A minibinder against dihydroneopterin aldolase

The target is dihydroneopterin aldolase from Hydrogenophilaceae: MYEVFIDEMEVVVPVGLCPHERLAPQRLLVSVRARGALPIRPHDLSACIDYSLAVDRVSAWQSAPHVDLLETLATELVDHLFRHDPKIDWVEVTLAKPDFYPNARAVGVRIAHSRDSYAARTAL

The starting binder is a 63-residue helical protein: GLEERLERNRRWAGSMTAEVLRAFIAHLKEKLPGHPEFINAAERILPIQVRQDAIDRALGRPR

Predicted structure:
């Protein structure tokens, strides 16, 4: 089992419920951890977890319509990764607002799922 | 530290229009009344952003 990761990728996203958040996009710091079986042939790119899936989806938020909750974005990112890379068995997503409270490094959400726990949650 | 957080706050405030910055200052006053250093730093930037908005309007730039 190994982990690929993105640490604090900065994007500018229209998200949040506060008046200043509805008027303009804000910085988000996005972190992703994704786990799966270590490839027998690690030079074989198709056997490796593809972190570019997360990068591309997160980048697309910058031109998307406003979203009220970080939880919505985090859940959609988890869903995107599980749907598009079957090699992924576990995901953790952190979305952080570094500017929301200047006396905190950041505030935000962190969610984590195994593939099975996510499938059970979304089976409705 | 504190100086790093104040500089981050200044850069973020400097990226806003005056309208957005006023809303952000109100947010700071509501959520961080015990931290006047952040409120004061943002308020010092506000007249700069008012002038920048006026320049942008004169040049036909969007808000």
């Amino acid at each position: 089992m190994y982990e690929v990761f993105i640490d604090e990728m900065e994007v500018v996203v229209p998200v949040g419920l506060c008046p200043h958040e509805r008027l303009a996009p804000q910085r988000l710091l996005v972190s992703v951890r994704a786990r799966g079986a270590l490839p027998i042939r690690p030079h074989d790119l198709s056997a490796c977890i593809d972190y570019s899936l997360a990068v591309d989806r997160v980048s697309a938020w910058q031109s998307a319509p406003h979203v009220d909750l970080l939880e919505t974005l985090a859940t959609e990112l988890v869903d995107h990764l599980f749907r598009h890379d079957p090699k992924i068995d576990w995901v953790e997503v952190t979305l952080a607002k570094p500017d929301f409270y200047p006396n905190a490094r950041a505030v935000g959400v962190r969610i984590a799922h195994s593939r099975d726990s996510y499938a059970a949650r979304t089976a409705l | 530290g504190l100086e790093e957080r104040l500089e981050r706050n200044r850069r973020w405030a400097g990226s806003m229009t005056a309208e957005v910055l006023r809303a952000f200052i109100a947010h700071l006053k509501e959520k961080l009344p015990g931290h006047p250093e952040f409120i004061n730093a943002a308020e010092r930037i506000l007249p700069i952003q008012v002038r920048q908005d006026a320049i942008d309007r004169a040049l036909g730039r969007p808000r």

The site on the target comprises a loop running from Pro98 to Arg105, a helical patch around His20 and Leu23, and the strand residues Gln26 and Arg27. The binding effects described here come from structure-based prediction rather than measurement, as do the structures themselves. Each candidate is compared with the baseline, the best design up to that point.

The predicted affinity of Asn9His comes out ahead of the starting design, and the edit is kept. This position in the binder's first helix touches target Pro102 before and after. The imidazole may offer proline a broader face than the amide does.

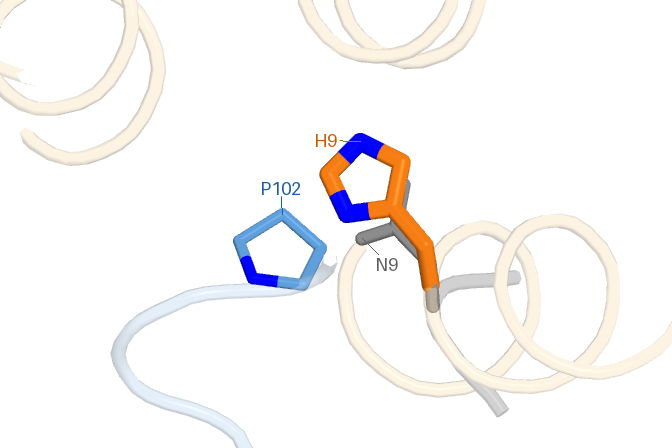
Asn9His beside target Pro102, with the old side chain gray, the new one orange and target residues blue. Here and below, any dashes link polar atoms that lie close in one sampled model; a bond that most other predictions lack is treated as absent in the text.

Leu32Lys+Phe38Arg is expected to weaken the complex greatly, and no reliable binding mode emerges. Binder Leu32, in a loop, and Phe38, in the third helix, both rest against target Pro102 and Asn103. Charges probably suit this uncharged patch poorly, though the two edits cannot be separated.

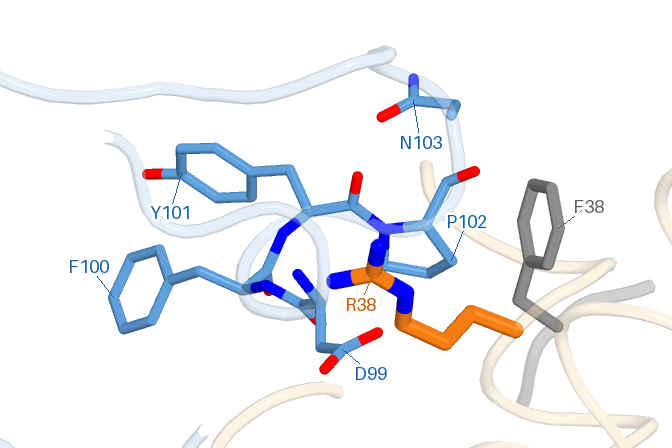
Phe38Arg, overlaid on the baseline pose, with target Asp99 to Asn103.

Modelled binding for Trp12Ala is far weaker than for the baseline. The indole extends from the binder's first helix to target Gln26 and Asp99. The variant has no dependable placement, but a methyl group presumably cannot span that distance.

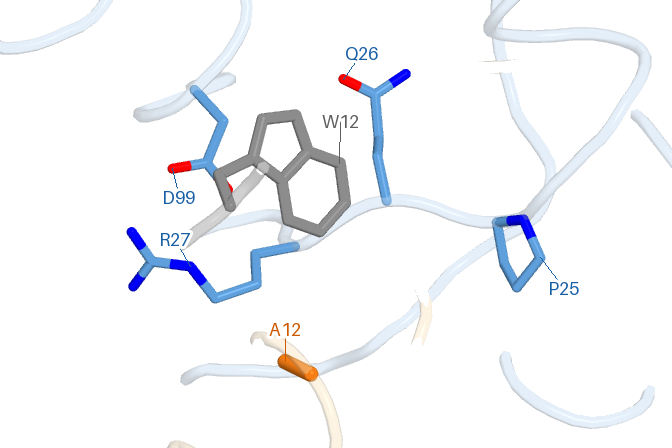
Trp12Ala, overlaid on the baseline pose, with target Pro25, Gln26, Arg27 and Asp99.

Leu32His is predicted to impair binding. The binder's loop residue exchanges target Pro102 and Asn103 for Tyr101. Binder Lys31 loses Tyr101, while binder His35 gains contact with Asn103. The rearrangement apparently fails to replace leucine's nonpolar cover over the proline.

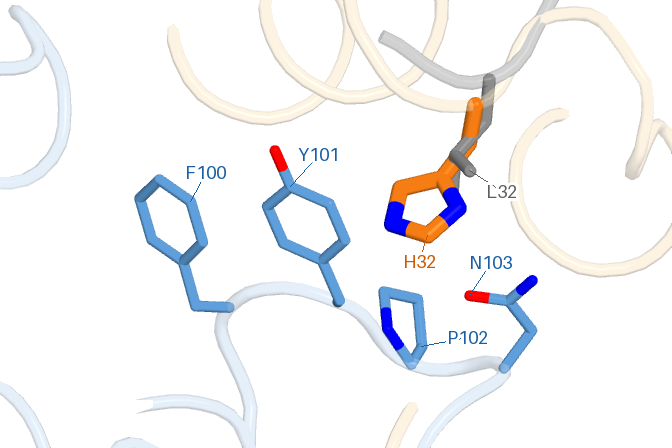
Leu32His with target Phe100 to Asn103.

In computed affinity, Phe38Val falls far behind the baseline, with no trustworthy arrangement of the complex. Valine is still hydrophobic, but it is probably too short to cover target Pro102 and Asn103 as the phenyl ring does.

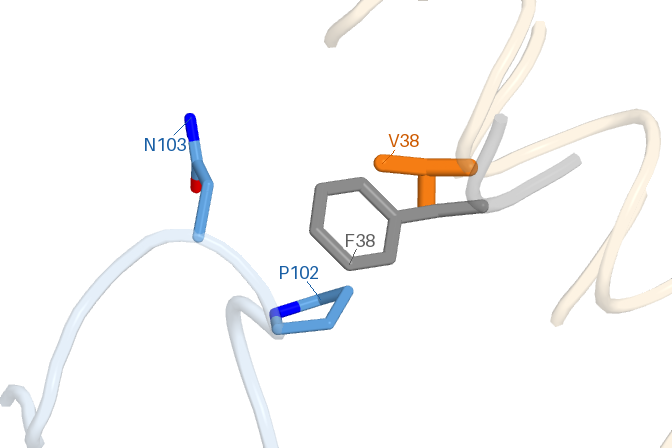
Phe38Val, overlaid on the baseline pose, with target Pro102 and Asn103.

Arg5Glu+Phe38Gln is expected to destabilize the complex severely, leaving its geometry uncertain. One edit reverses a charge in the binder's first helix, next to target Asn103. The other replaces the ring over target Pro102 with a polar amide. Either could be responsible.

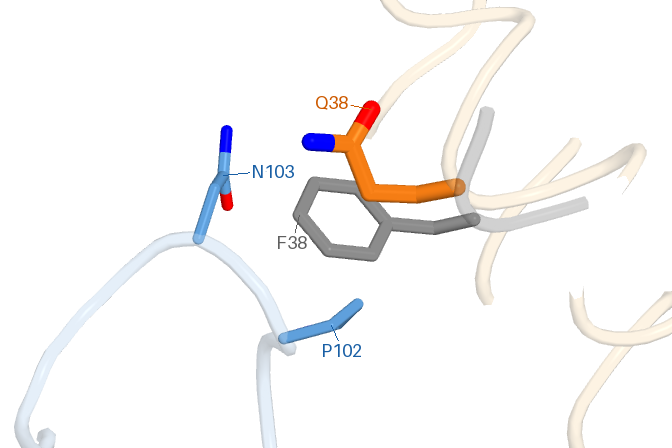
Phe38Gln with target Pro102 and Asn103.

Predicted binding strength for His27Leu is much lower than for the baseline, and the model cannot place the binder with confidence. From the binder's second helix, His27 meets target His20, Phe100 and Tyr101 and hydrogen-bonds to the Phe100 backbone. Leucine has neither a polar group nor a flat ring, and this candidate alone cannot show which matters.

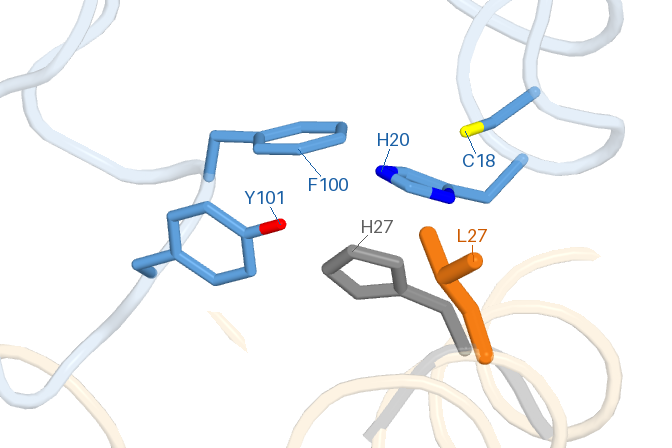
His27Leu, overlaid on the baseline pose, with target Cys18, His20, Phe100 and Tyr101.

Glu19Ala+Leu28Glu probably impairs binding badly, as modelled, and yields no settled complex. Both positions lie in the binder's second helix, Glu19 against target Leu23 and Leu28 against target Pro102. Burying a carboxylate beside proline is a plausible cost, although the shortening at position 19 may contribute.

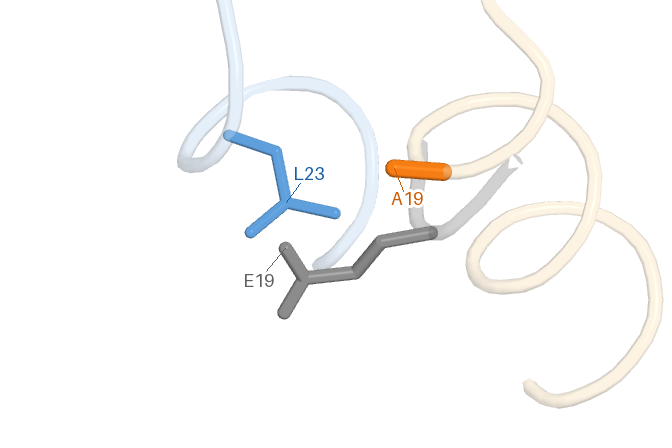
Glu19Ala with target Leu23.

Leu28Trp comes out far behind the baseline in predicted affinity, again without a reliable binding mode. The side chain remains hydrophobic, so size is the likelier problem: the space that binder Leu28 occupies beside target Pro102 may not admit an indole.

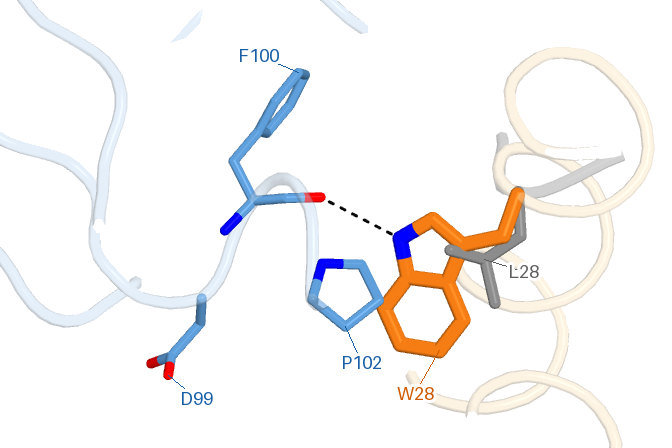
Leu28Trp with target Asp99, Phe100 and Pro102.

Glu19Ile+Phe24Leu is expected to weaken the complex sharply. In the baseline, binder Glu19 touches target Leu23, and binder Phe24, also in the second helix, touches target His20. The variant's position is unresolved, so contacts cannot show which edit is at fault.

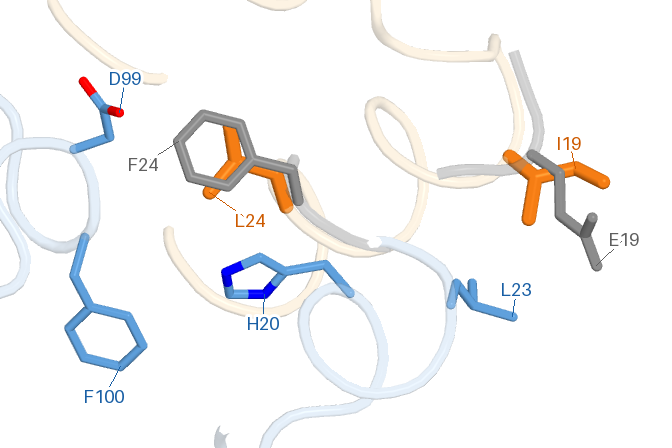
Glu19Ile+Phe24Leu, overlaid on the baseline pose, with target His20, Leu23, Asp99 and Phe100.

Computed binding for Phe38Leu is weaker than for the baseline, though the drop is smaller than with valine. Its geometry is also uncertain. Leucine may restore some bulk near target Pro102 and Asn103 while still lacking an aromatic face.

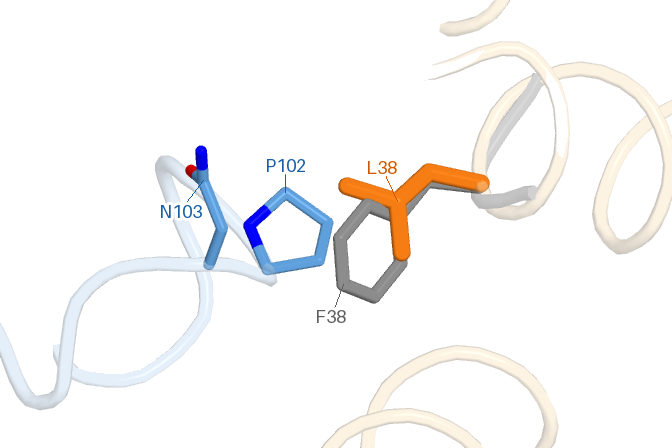
Phe38Leu with target Pro102 and Asn103.

Trp12Glu+Lys31Met is predicted to impair binding heavily, and no credible complex forms in the model. Glutamate removes the binder's ring and brings a negative charge toward target Asp99. That reading agrees with Trp12Ala, but methionine, replacing the lysine beside target Tyr101, could share the blame.

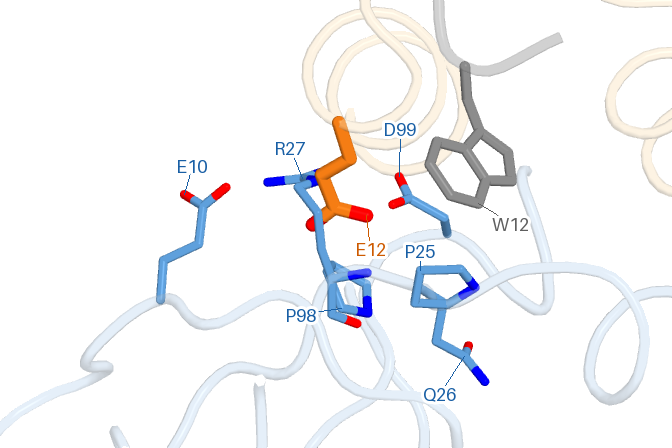
Trp12Glu, overlaid on the baseline pose, with target Glu10, Pro25, Gln26, Arg27, Pro98 and Asp99.

The predicted affinity of His27Phe comes out far ahead, and this candidate becomes the baseline. The binder's new ring retains target His20, Phe100 and Tyr101 and also reaches Cys18, while the backbone hydrogen bond disappears. Since leucine fares poorly here, the pocket seems to reward a flat aromatic group, with the hydrogen bond dispensable.

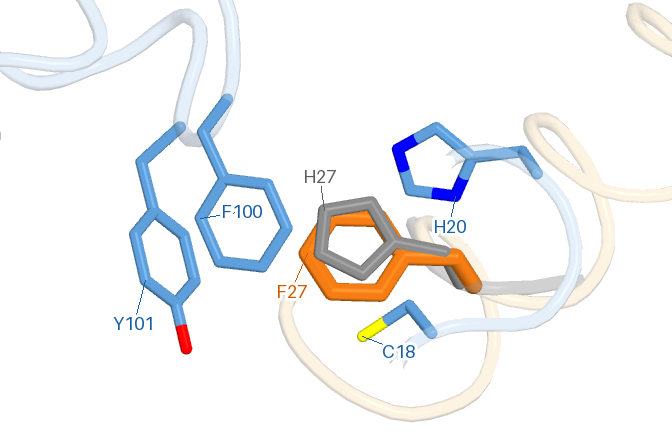
His27Phe with target Cys18, His20, Phe100 and Tyr101.

Trp12Tyr+Phe24Arg is expected to strengthen the complex, and both edits are carried forward. Binder Tyr12 touches target Gln26 and Asp99, where the baseline tryptophan now reaches only Asp99. Binder Arg24 keeps the contact with target His20 and adds hydrogen bonds to the backbone of Asp99 and Phe100, whose carbonyls suit a guanidinium donor. Binder Val20 gains target His20, and binder Glu19 leaves target Leu23. Neither edit can be credited alone.

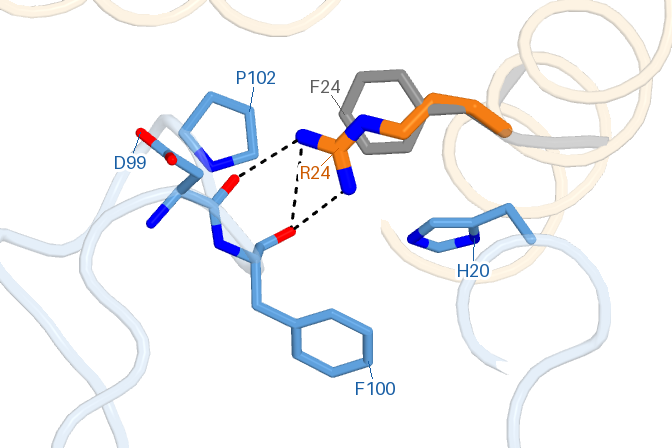
Phe24Arg with target His20, Asp99, Phe100 and Pro102.

Modelled binding strength for Arg8Asn+Leu32Phe is lower than for the baseline. Arg8, in the binder's first helix, hydrogen-bonds to the target backbone at Pro98, Pro102, Ala104 and Arg105, whereas asparagine bonds to Arg27 and Asp99. Binder Phe32 keeps leucine's partners, target Tyr101 to Asn103. Binder Tyr12 loses Gln26 and binder His35 its hydrogen bond to Asn103, while binder Glu19 regains Leu23. Losing the arginine network is a likely cause, though not an isolated one.

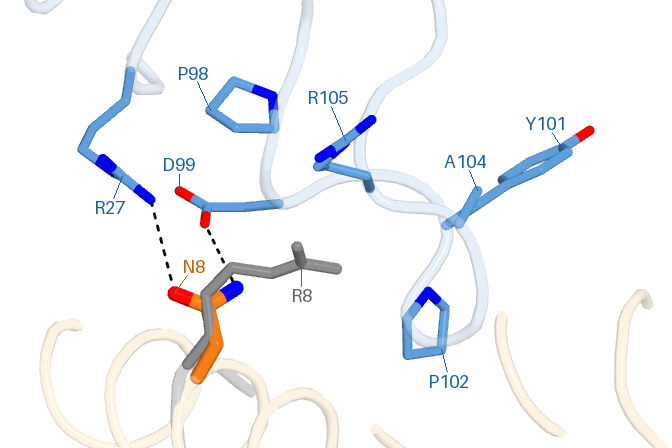
Arg8Asn with target Arg27, Pro98, Asp99, Tyr101, Pro102, Ala104 and Arg105.

Lys31Gly probably damages binding severely, according to the model, which finds no convincing placement. Binder Lys31 only grazes target Tyr101, so contacts do not explain the loss. Glycine may instead loosen the end of the binder's second helix.

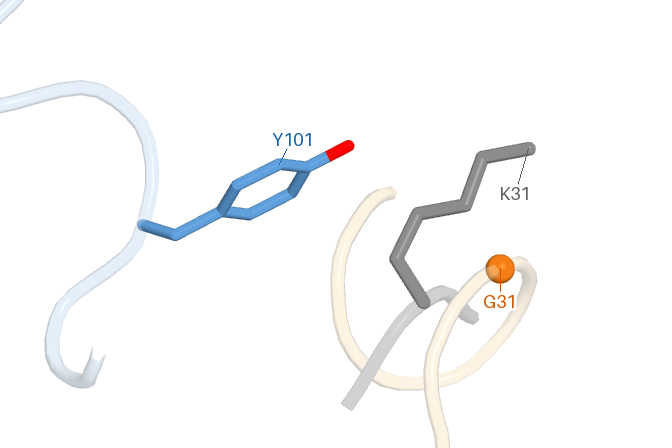
Lys31Gly with target Tyr101.

In predicted affinity, Phe38Tyr comes out about even, so the baseline keeps phenylalanine. Both rings lie against target Pro102 and Asn103, and the hydroxyl adds no new partner. Together with the other substitutions here, this suggests that the aromatic face is what counts.

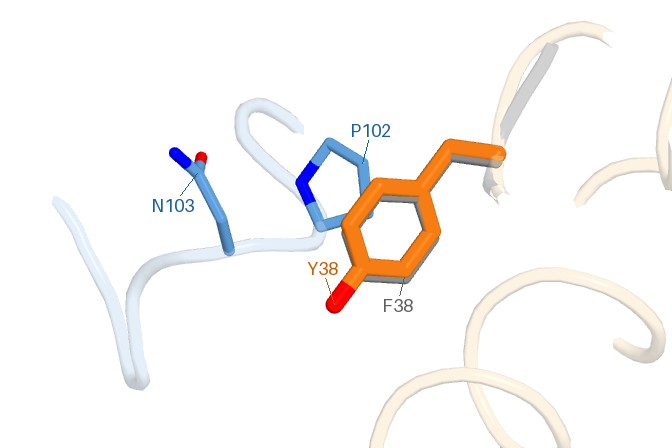
Phe38Tyr with target Pro102 and Asn103.

Arg24Asn is expected to weaken the complex. The binder's asparagine touches and hydrogen-bonds to target His20, but the bonds to the Asp99 and Phe100 backbone are gone. Binder Tyr12 also loses target Gln26, while binder Glu19 regains Leu23. Arginine's length probably lets it bridge the target's helix and loop as the shorter amide cannot.

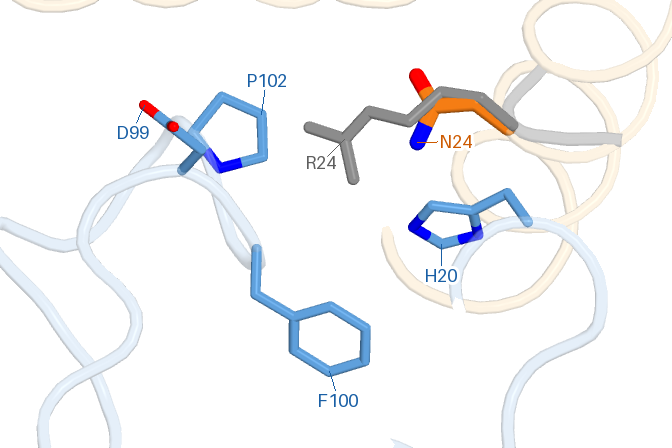
Arg24Asn with target His20, Asp99, Phe100 and Pro102.

The best design carries Asn9His+Trp12Tyr+Phe24Arg+His27Phe. It is predicted to bind far better than the starting design, with a confidently modelled interface.

Its sequence is: GLEERLERHRRYAGSMTAEVLRARIAFLKEKLPGHPEFINAAERILPIQVRQDAIDRALGRPR

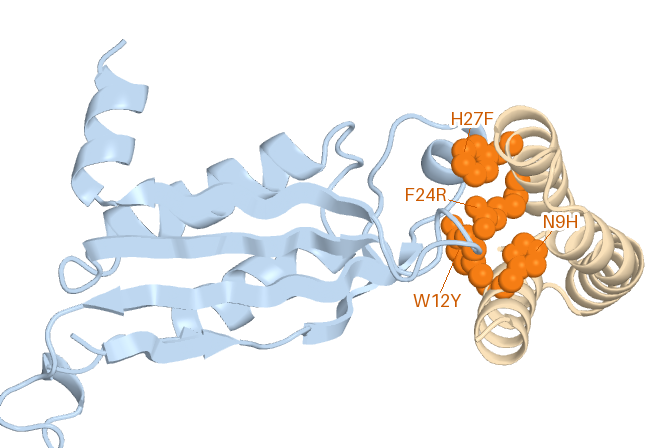
The final complex, with the target pale blue, the binder pale orange and side chains that differ from the start as orange spheres.

For this target, the predictions favor a binder that surrounds Pro102 with closely fitted, uncharged side chains: histidine at binder position 9, leucine at 28 and 32, and phenylalanine or tyrosine at 38. They strongly favor phenylalanine at 27, among target Cys18, His20, Phe100 and Tyr101, and an aromatic ring at 12, toward target Gln26 and Asp99. The target loop's exposed backbone appears to want long hydrogen-bond donors, supplied by arginine at binder position 24 and, less certainly, at 8.

The predictions disfavor aliphatic replacements for the rings at binder positions 12, 27 and 38, tryptophan at 28, histidine at 32, asparagine at 24 and glycine at 31. Charges at 28, 32 or 38 also look unfavorable, although that evidence comes only from paired edits.